# Fitting an antibody to a DUF6922 domain-containing protein

The binder covers a mostly helical surface of a DUF6922 domain-containing protein from the Parcubacteria group, where aromatic side chains lie among charged and polar ones.

Target sequence: MQKLPQIFKSILWAHDFDKCDPEKMKKTIIIQALSYGTLDHWNWIRSFYGDAEITNILSSVPMTEIRSKTRALIETIFNFNDWNYAPRGSK

Starting antibody Fv: VH: DVQLQESGPSLVKPSQTLSLTCSVTGDSVTSEMVSWIRKFPGNRLEYMGYVLYNGNAHYNPSLKSRISITRDTSKNQYYLDLNSVTTEDTATYYCANDLQRYWGQGTLVTVSA VL: DIVLTQSPATLSVTPGNSVSLSCRASQSIYFNLHWYQQKSHESPRLLIKFASYLESGIPSRFSGSGSGTDFTLSINSVETEDFGMYFCQQGRTLHLTFGGGTKLEIK

Numbering runs sequentially along each chain. All structures and binding outcomes here are predictions, with no measured affinities behind them. Each step edits the working design, the best so far, and is compared with it.

## 1. What does light-chain N32->W + Y53->A do?

The pair scores far below the starting design. Light-chain N32 hydrogen-bonds to the backbone of target F48 and Y49, while light-chain Y53 lies against target M1, Q2 and E23 and bonds to Q2's backbone. The variant has no reliable pose, and the edits' effects cannot be separated.

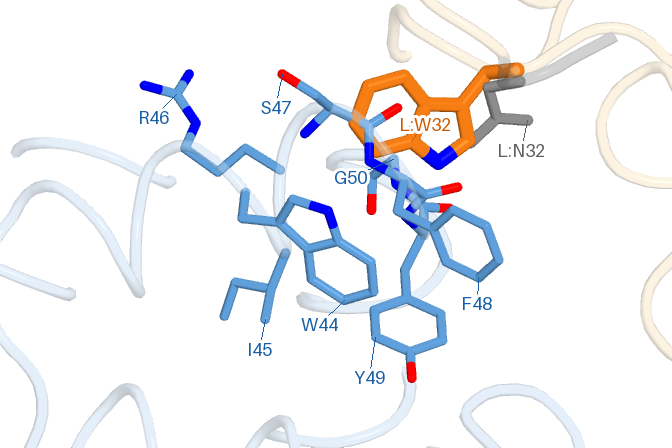
Light-chain N32->W overlaid on the earlier pose near target F48 and Y49, with the old side chain gray, the new orange and the target blue. Each close-up shows one of several predicted models, with close polar atoms joined by dashes; the description keeps to bonds found in a majority of the models.

## 2. How does light-chain Y30->F fare?

It scores about level with the working design and is not kept. Phenylalanine gives up the hydrogen bond to target W44 but still rests on W44 and S47 and adds F48, while heavy-chain L52 picks up target T55. The ring seems to matter more than its hydroxyl.

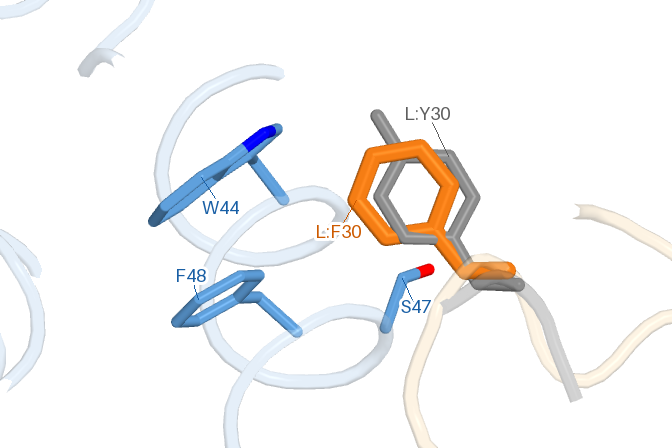
Light-chain Y30->F beside target W44, S47 and F48.

## 3. What happens with light-chain G91->T?

By the model, this variant is far less likely to bind. The glycine only grazes target Y49, G50 and D51, and threonine yields no dependable pose. There may be no room for a branched side chain, or the loop may need glycine's flexibility.

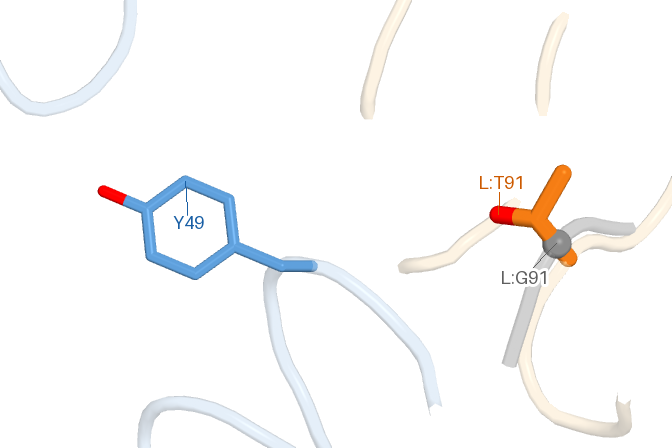
Light-chain G91->T overlaid on the earlier pose near target Y49.

## 4. What comes of light-chain Y30->L + N32->L?

A much weaker binder is expected, and the model cannot place it confidently. The leucines remove both the ring against target W44 and the amide that bonds to the backbone of target F48 and Y49. Either loss could contribute.

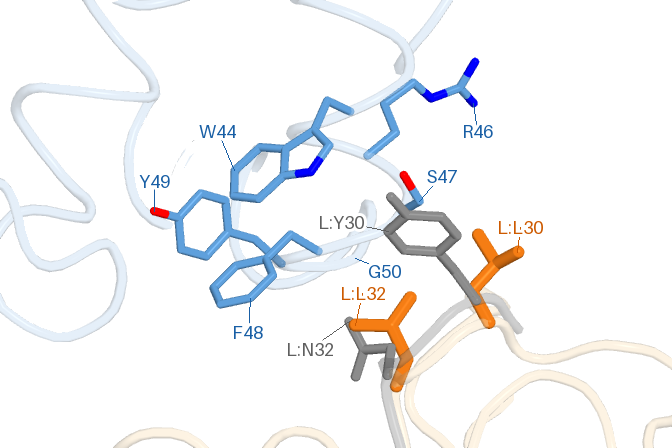
Light-chain Y30->L + N32->L near target W44, F48 and Y49.

## 5. How does light-chain Y53->T + T93->G compare?

This pair is expected to be a stronger binder and becomes the working design. Light-chain T53 merely brushes target M1 and E23, giving up tyrosine's packing and its bond to target Q2. Light-chain G93, like the threonine before it, skims target D51 and A52, and light-chain F31 gains target F48. Smaller residues may let the loops settle, but neither edit can be credited alone.

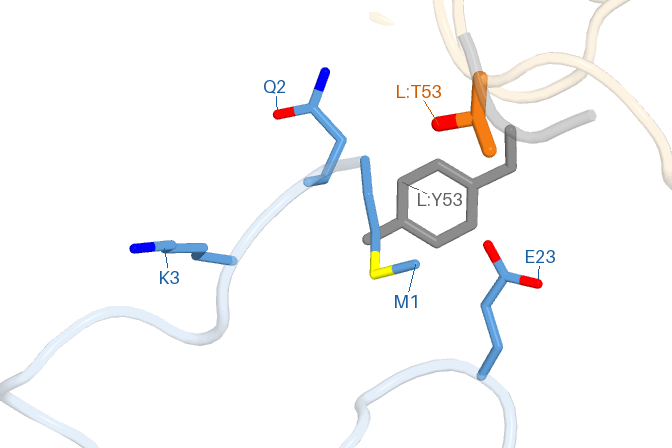
Light-chain Y53->T near target M1, Q2 and E23.

## 6. What follows from heavy-chain L52->A + light-chain R92->Y?

Together they score far below the working design. Heavy-chain L52 packs against target N56 and S59, and light-chain R92 forms a salt bridge with target D51. Alanine has less reach and tyrosine no positive charge, but without a trustworthy pose the cause stays open.

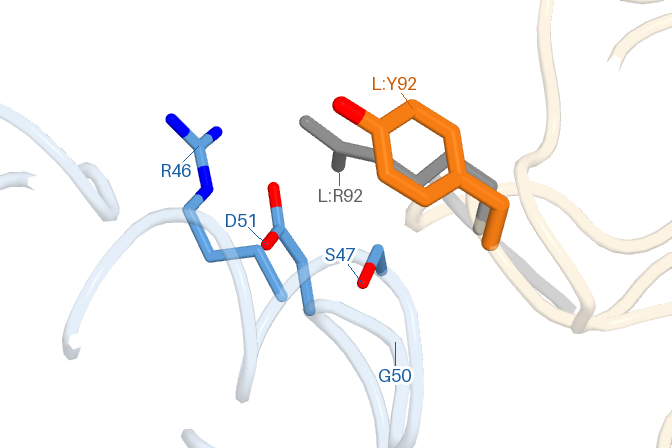
Light-chain R92->Y near target R46 and D51.

## 7. And light-chain R92->G?

The model makes it less likely to bind. Glycine keeps the backbone hydrogen bond with target D51 but loses the salt bridge and the packing on target R46. Light-chain F31 also leaves target F48. Arginine's contacts apparently outweigh any repulsion from target R46.

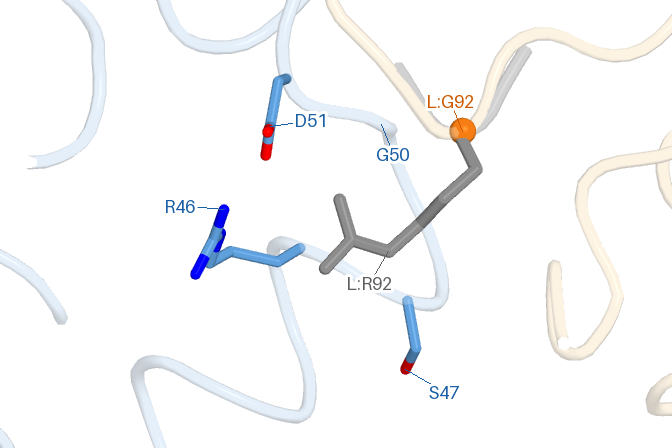
Light-chain R92->G beside target R46 and D51.

## 8. What does light-chain N32->Y do?

It is expected to be a far weaker binder. Asparagine hydrogen-bonds to the backbone of target F48, whereas tyrosine leaves no convincing pose. A large ring may not fit so close to the target's main chain.

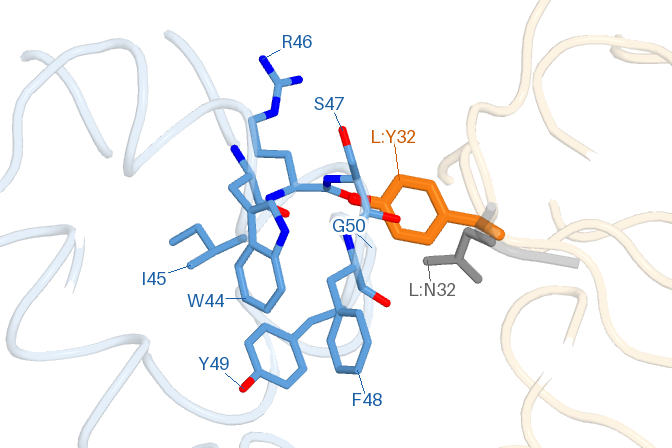
Light-chain N32->Y overlaid on the earlier pose near target F48 and Y49.

## 9. How about light-chain N32->R?

Arginine scores below the working design. It bonds to the backbone of target F48 and now Y49, and presses against target S47 through G50. However, light-chain K49 loses its salt bridge to target E23, suggesting that the extra bulk disturbs the surrounding fit.

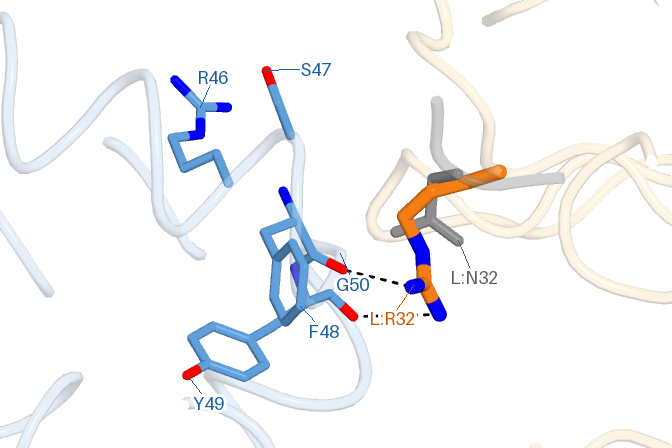
Light-chain N32->R against target S47 through G50.

## 10. Where does light-chain N32->L land?

A weaker binder is predicted. Leucine touches target S47 and Y49 but cannot make asparagine's hydrogen bond. The salt bridge to target E23 goes, as does the packing of light-chain F31 on target F48 and light-chain R92 on target R46. Across these variants, the site seems to need both compactness and polarity.

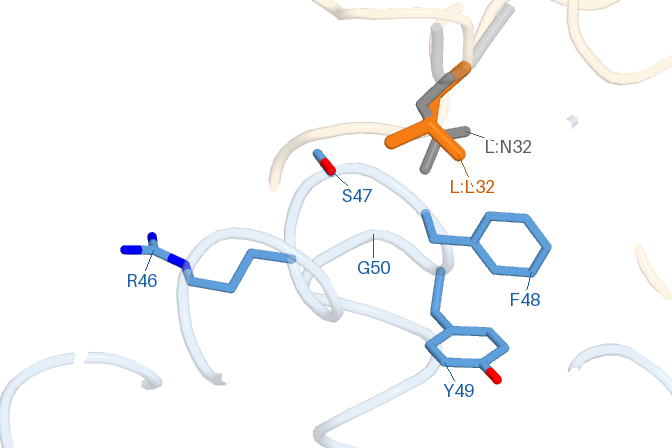
Light-chain N32->L beside target S47, F48 and Y49.

## 11. What happens with heavy-chain Y50->W?

The variant scores far below the working design. Tyrosine sits against target A52, and tryptophan gives no reliable pose. Its wider ring may crowd that spot, though the contacts cannot confirm this.

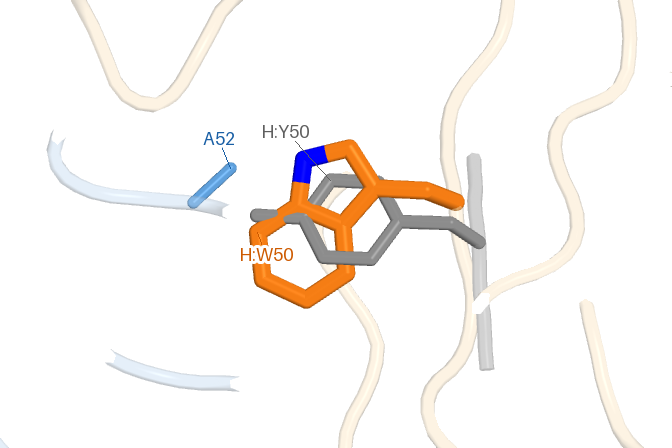
Heavy-chain Y50->W near target A52.

## 12. How does light-chain G93->K fare?

Binding becomes much less likely, by the model. Glycine lies at the edge of target D51 and A52. Lysine could in principle pair with that aspartate, but no credible pose emerges, perhaps because the side chain is too long.

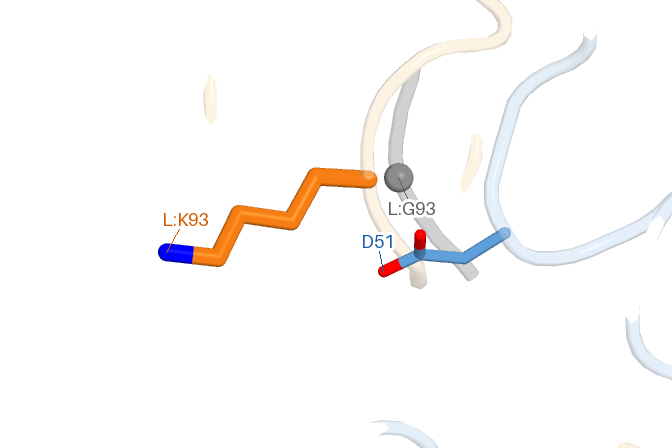
Light-chain G93->K near target D51.

## 13. What comes of heavy-chain Y53->K?

Predicted binding is essentially unchanged, so tyrosine stays. Lysine retains the backbone hydrogen bond to target S59 and the contact with S60, while losing the bond to target N56 and the packing on S59. The ring appears dispensable here.

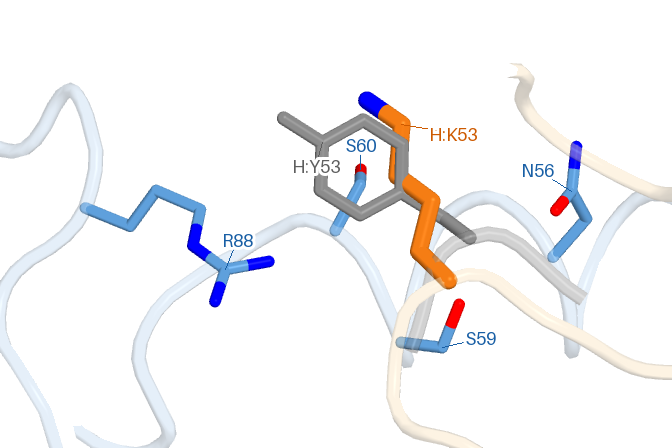
Heavy-chain Y53->K beside target N56, S59 and S60.

## 14. What does light-chain F31->L do?

It scores above the working design and is carried forward. Phenylalanine rests on target F48, whereas leucine only grazes target Q2. Meanwhile, light-chain F50 gains a backbone hydrogen bond to target Q2, so the smaller residue may help by letting the neighboring loop approach.

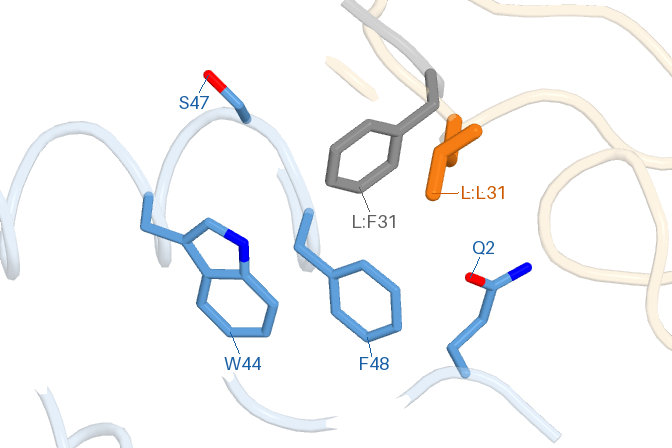
Light-chain F31->L near target Q2 and F48.

## 15. And light-chain L94->F?

This variant is more likely to bind, by the model, and becomes the working design. Phenylalanine keeps leucine's contact with target D51 and also reaches target F78, a natural partner for an aromatic ring. Light-chain L31 now meets target F48, and light-chain G93 forms a backbone hydrogen bond with target A52, suggesting a snugger fit.

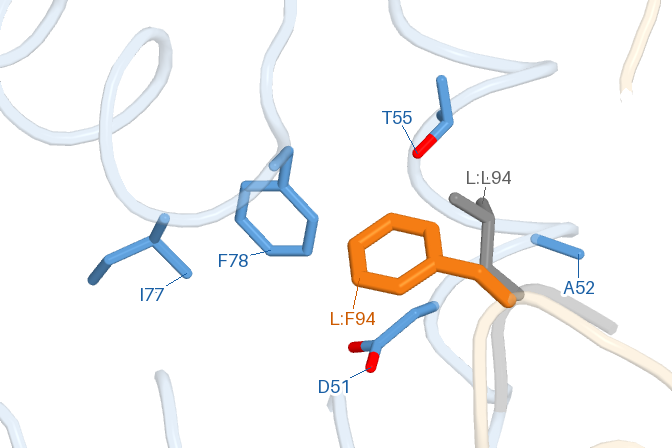
Light-chain L94->F beside target D51 and F78.

## 16. How does heavy-chain Y50->T compare?

A far weaker binder is expected, with no dependable pose. Threonine may be too short to replace tyrosine against target A52. Since tryptophan also fares badly, the position seems sensitive to shape.

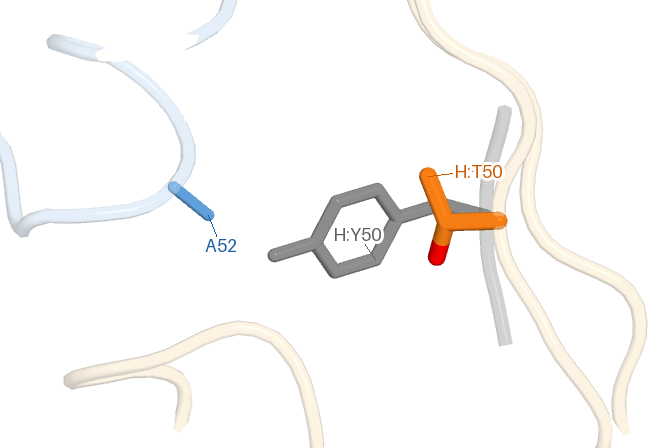
Heavy-chain Y50->T near target A52.

## 17. What follows from light-chain F50->R?

It scores below the working design. Arginine keeps phenylalanine's contacts with target Q2, E23 and F48, and adds salt bridges to target E23 and E53, packing on Y49 and a bond to F48's backbone. But it sits near the positive target K26, light-chain K49 loses its bridge to target E23, and light-chain G93 loses its bond to target A52. These costs apparently exceed the gains.

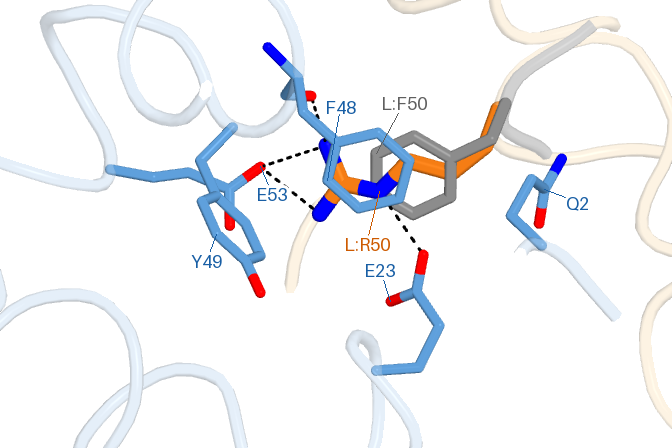
Light-chain F50->R near target E23, F48 and E53.

## 18. Where does heavy-chain Y50->W + light-chain K49->H land?

By the model, the pair is far less likely to bind, and its pose is uncertain. Tryptophan replaces the tyrosine against target A52, while mostly uncharged histidine replaces the lysine paired with target E23. Tryptophan alone scored poorly in step 11, so histidine's share is unknown.

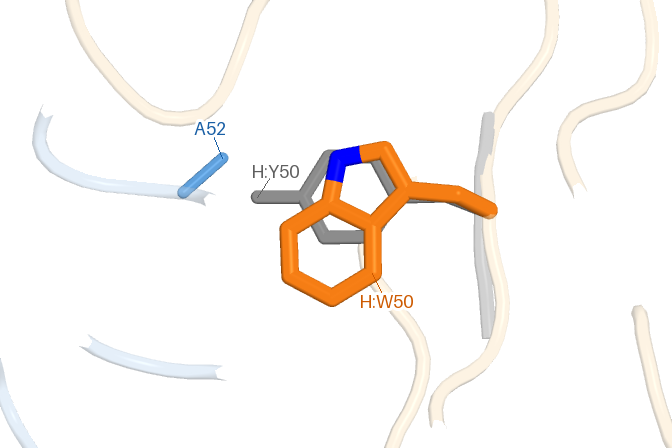
Heavy-chain Y50->W overlaid on the earlier pose near target A52.

## What does this target want from a binder?

The best design comes from step 15 and carries light-chain F31->L + Y53->T + T93->G + L94->F. It scores far above the start, with a confidently predicted interface.

Final design: VH: DVQLQESGPSLVKPSQTLSLTCSVTGDSVTSEMVSWIRKFPGNRLEYMGYVLYNGNAHYNPSLKSRISITRDTSKNQYYLDLNSVTTEDTATYYCANDLQRYWGQGTLVTVSA VL: DIVLTQSPATLSVTPGNSVSLSCRASQSIYLNLHWYQQKSHESPRLLIKFASTLESGIPSRFSGSGSGTDFTLSINSVETEDFGMYFCQQGRGFHLTFGGGTKLEIK

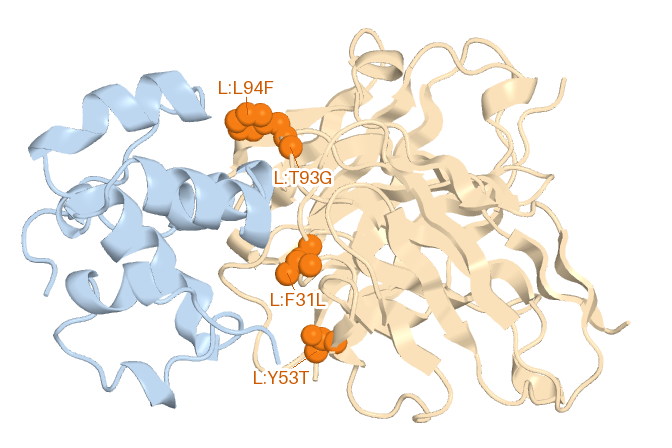
The final complex, with the target pale blue, the binder pale orange and side chains that differ from the start as orange spheres.

In the light chain, the predictions favor a ring at position 30 against target W44, a compact asparagine at 32 for the backbone of target F48 and Y49, arginine at 92 for target D51, and phenylalanine at 94 reaching target F78. They prefer leucine to phenylalanine at 31, glycine at 91, and the combination of threonine at 53 with glycine at 93. Light-chain F50 suits target F48 and leaves light-chain K49 paired with target E23.

In the heavy chain, they favor tyrosine at 50 against target A52. Positions 52 to 54 cover target N56, S59 and S60, with lysine tolerated at 53.

The predictions argue against added bulk at light-chain 32 and 91, lysine at light-chain 93, and tryptophan or threonine at heavy-chain 50. They also caution against new contacts that displace existing ones, as arginine's do at light-chain 32 and 50.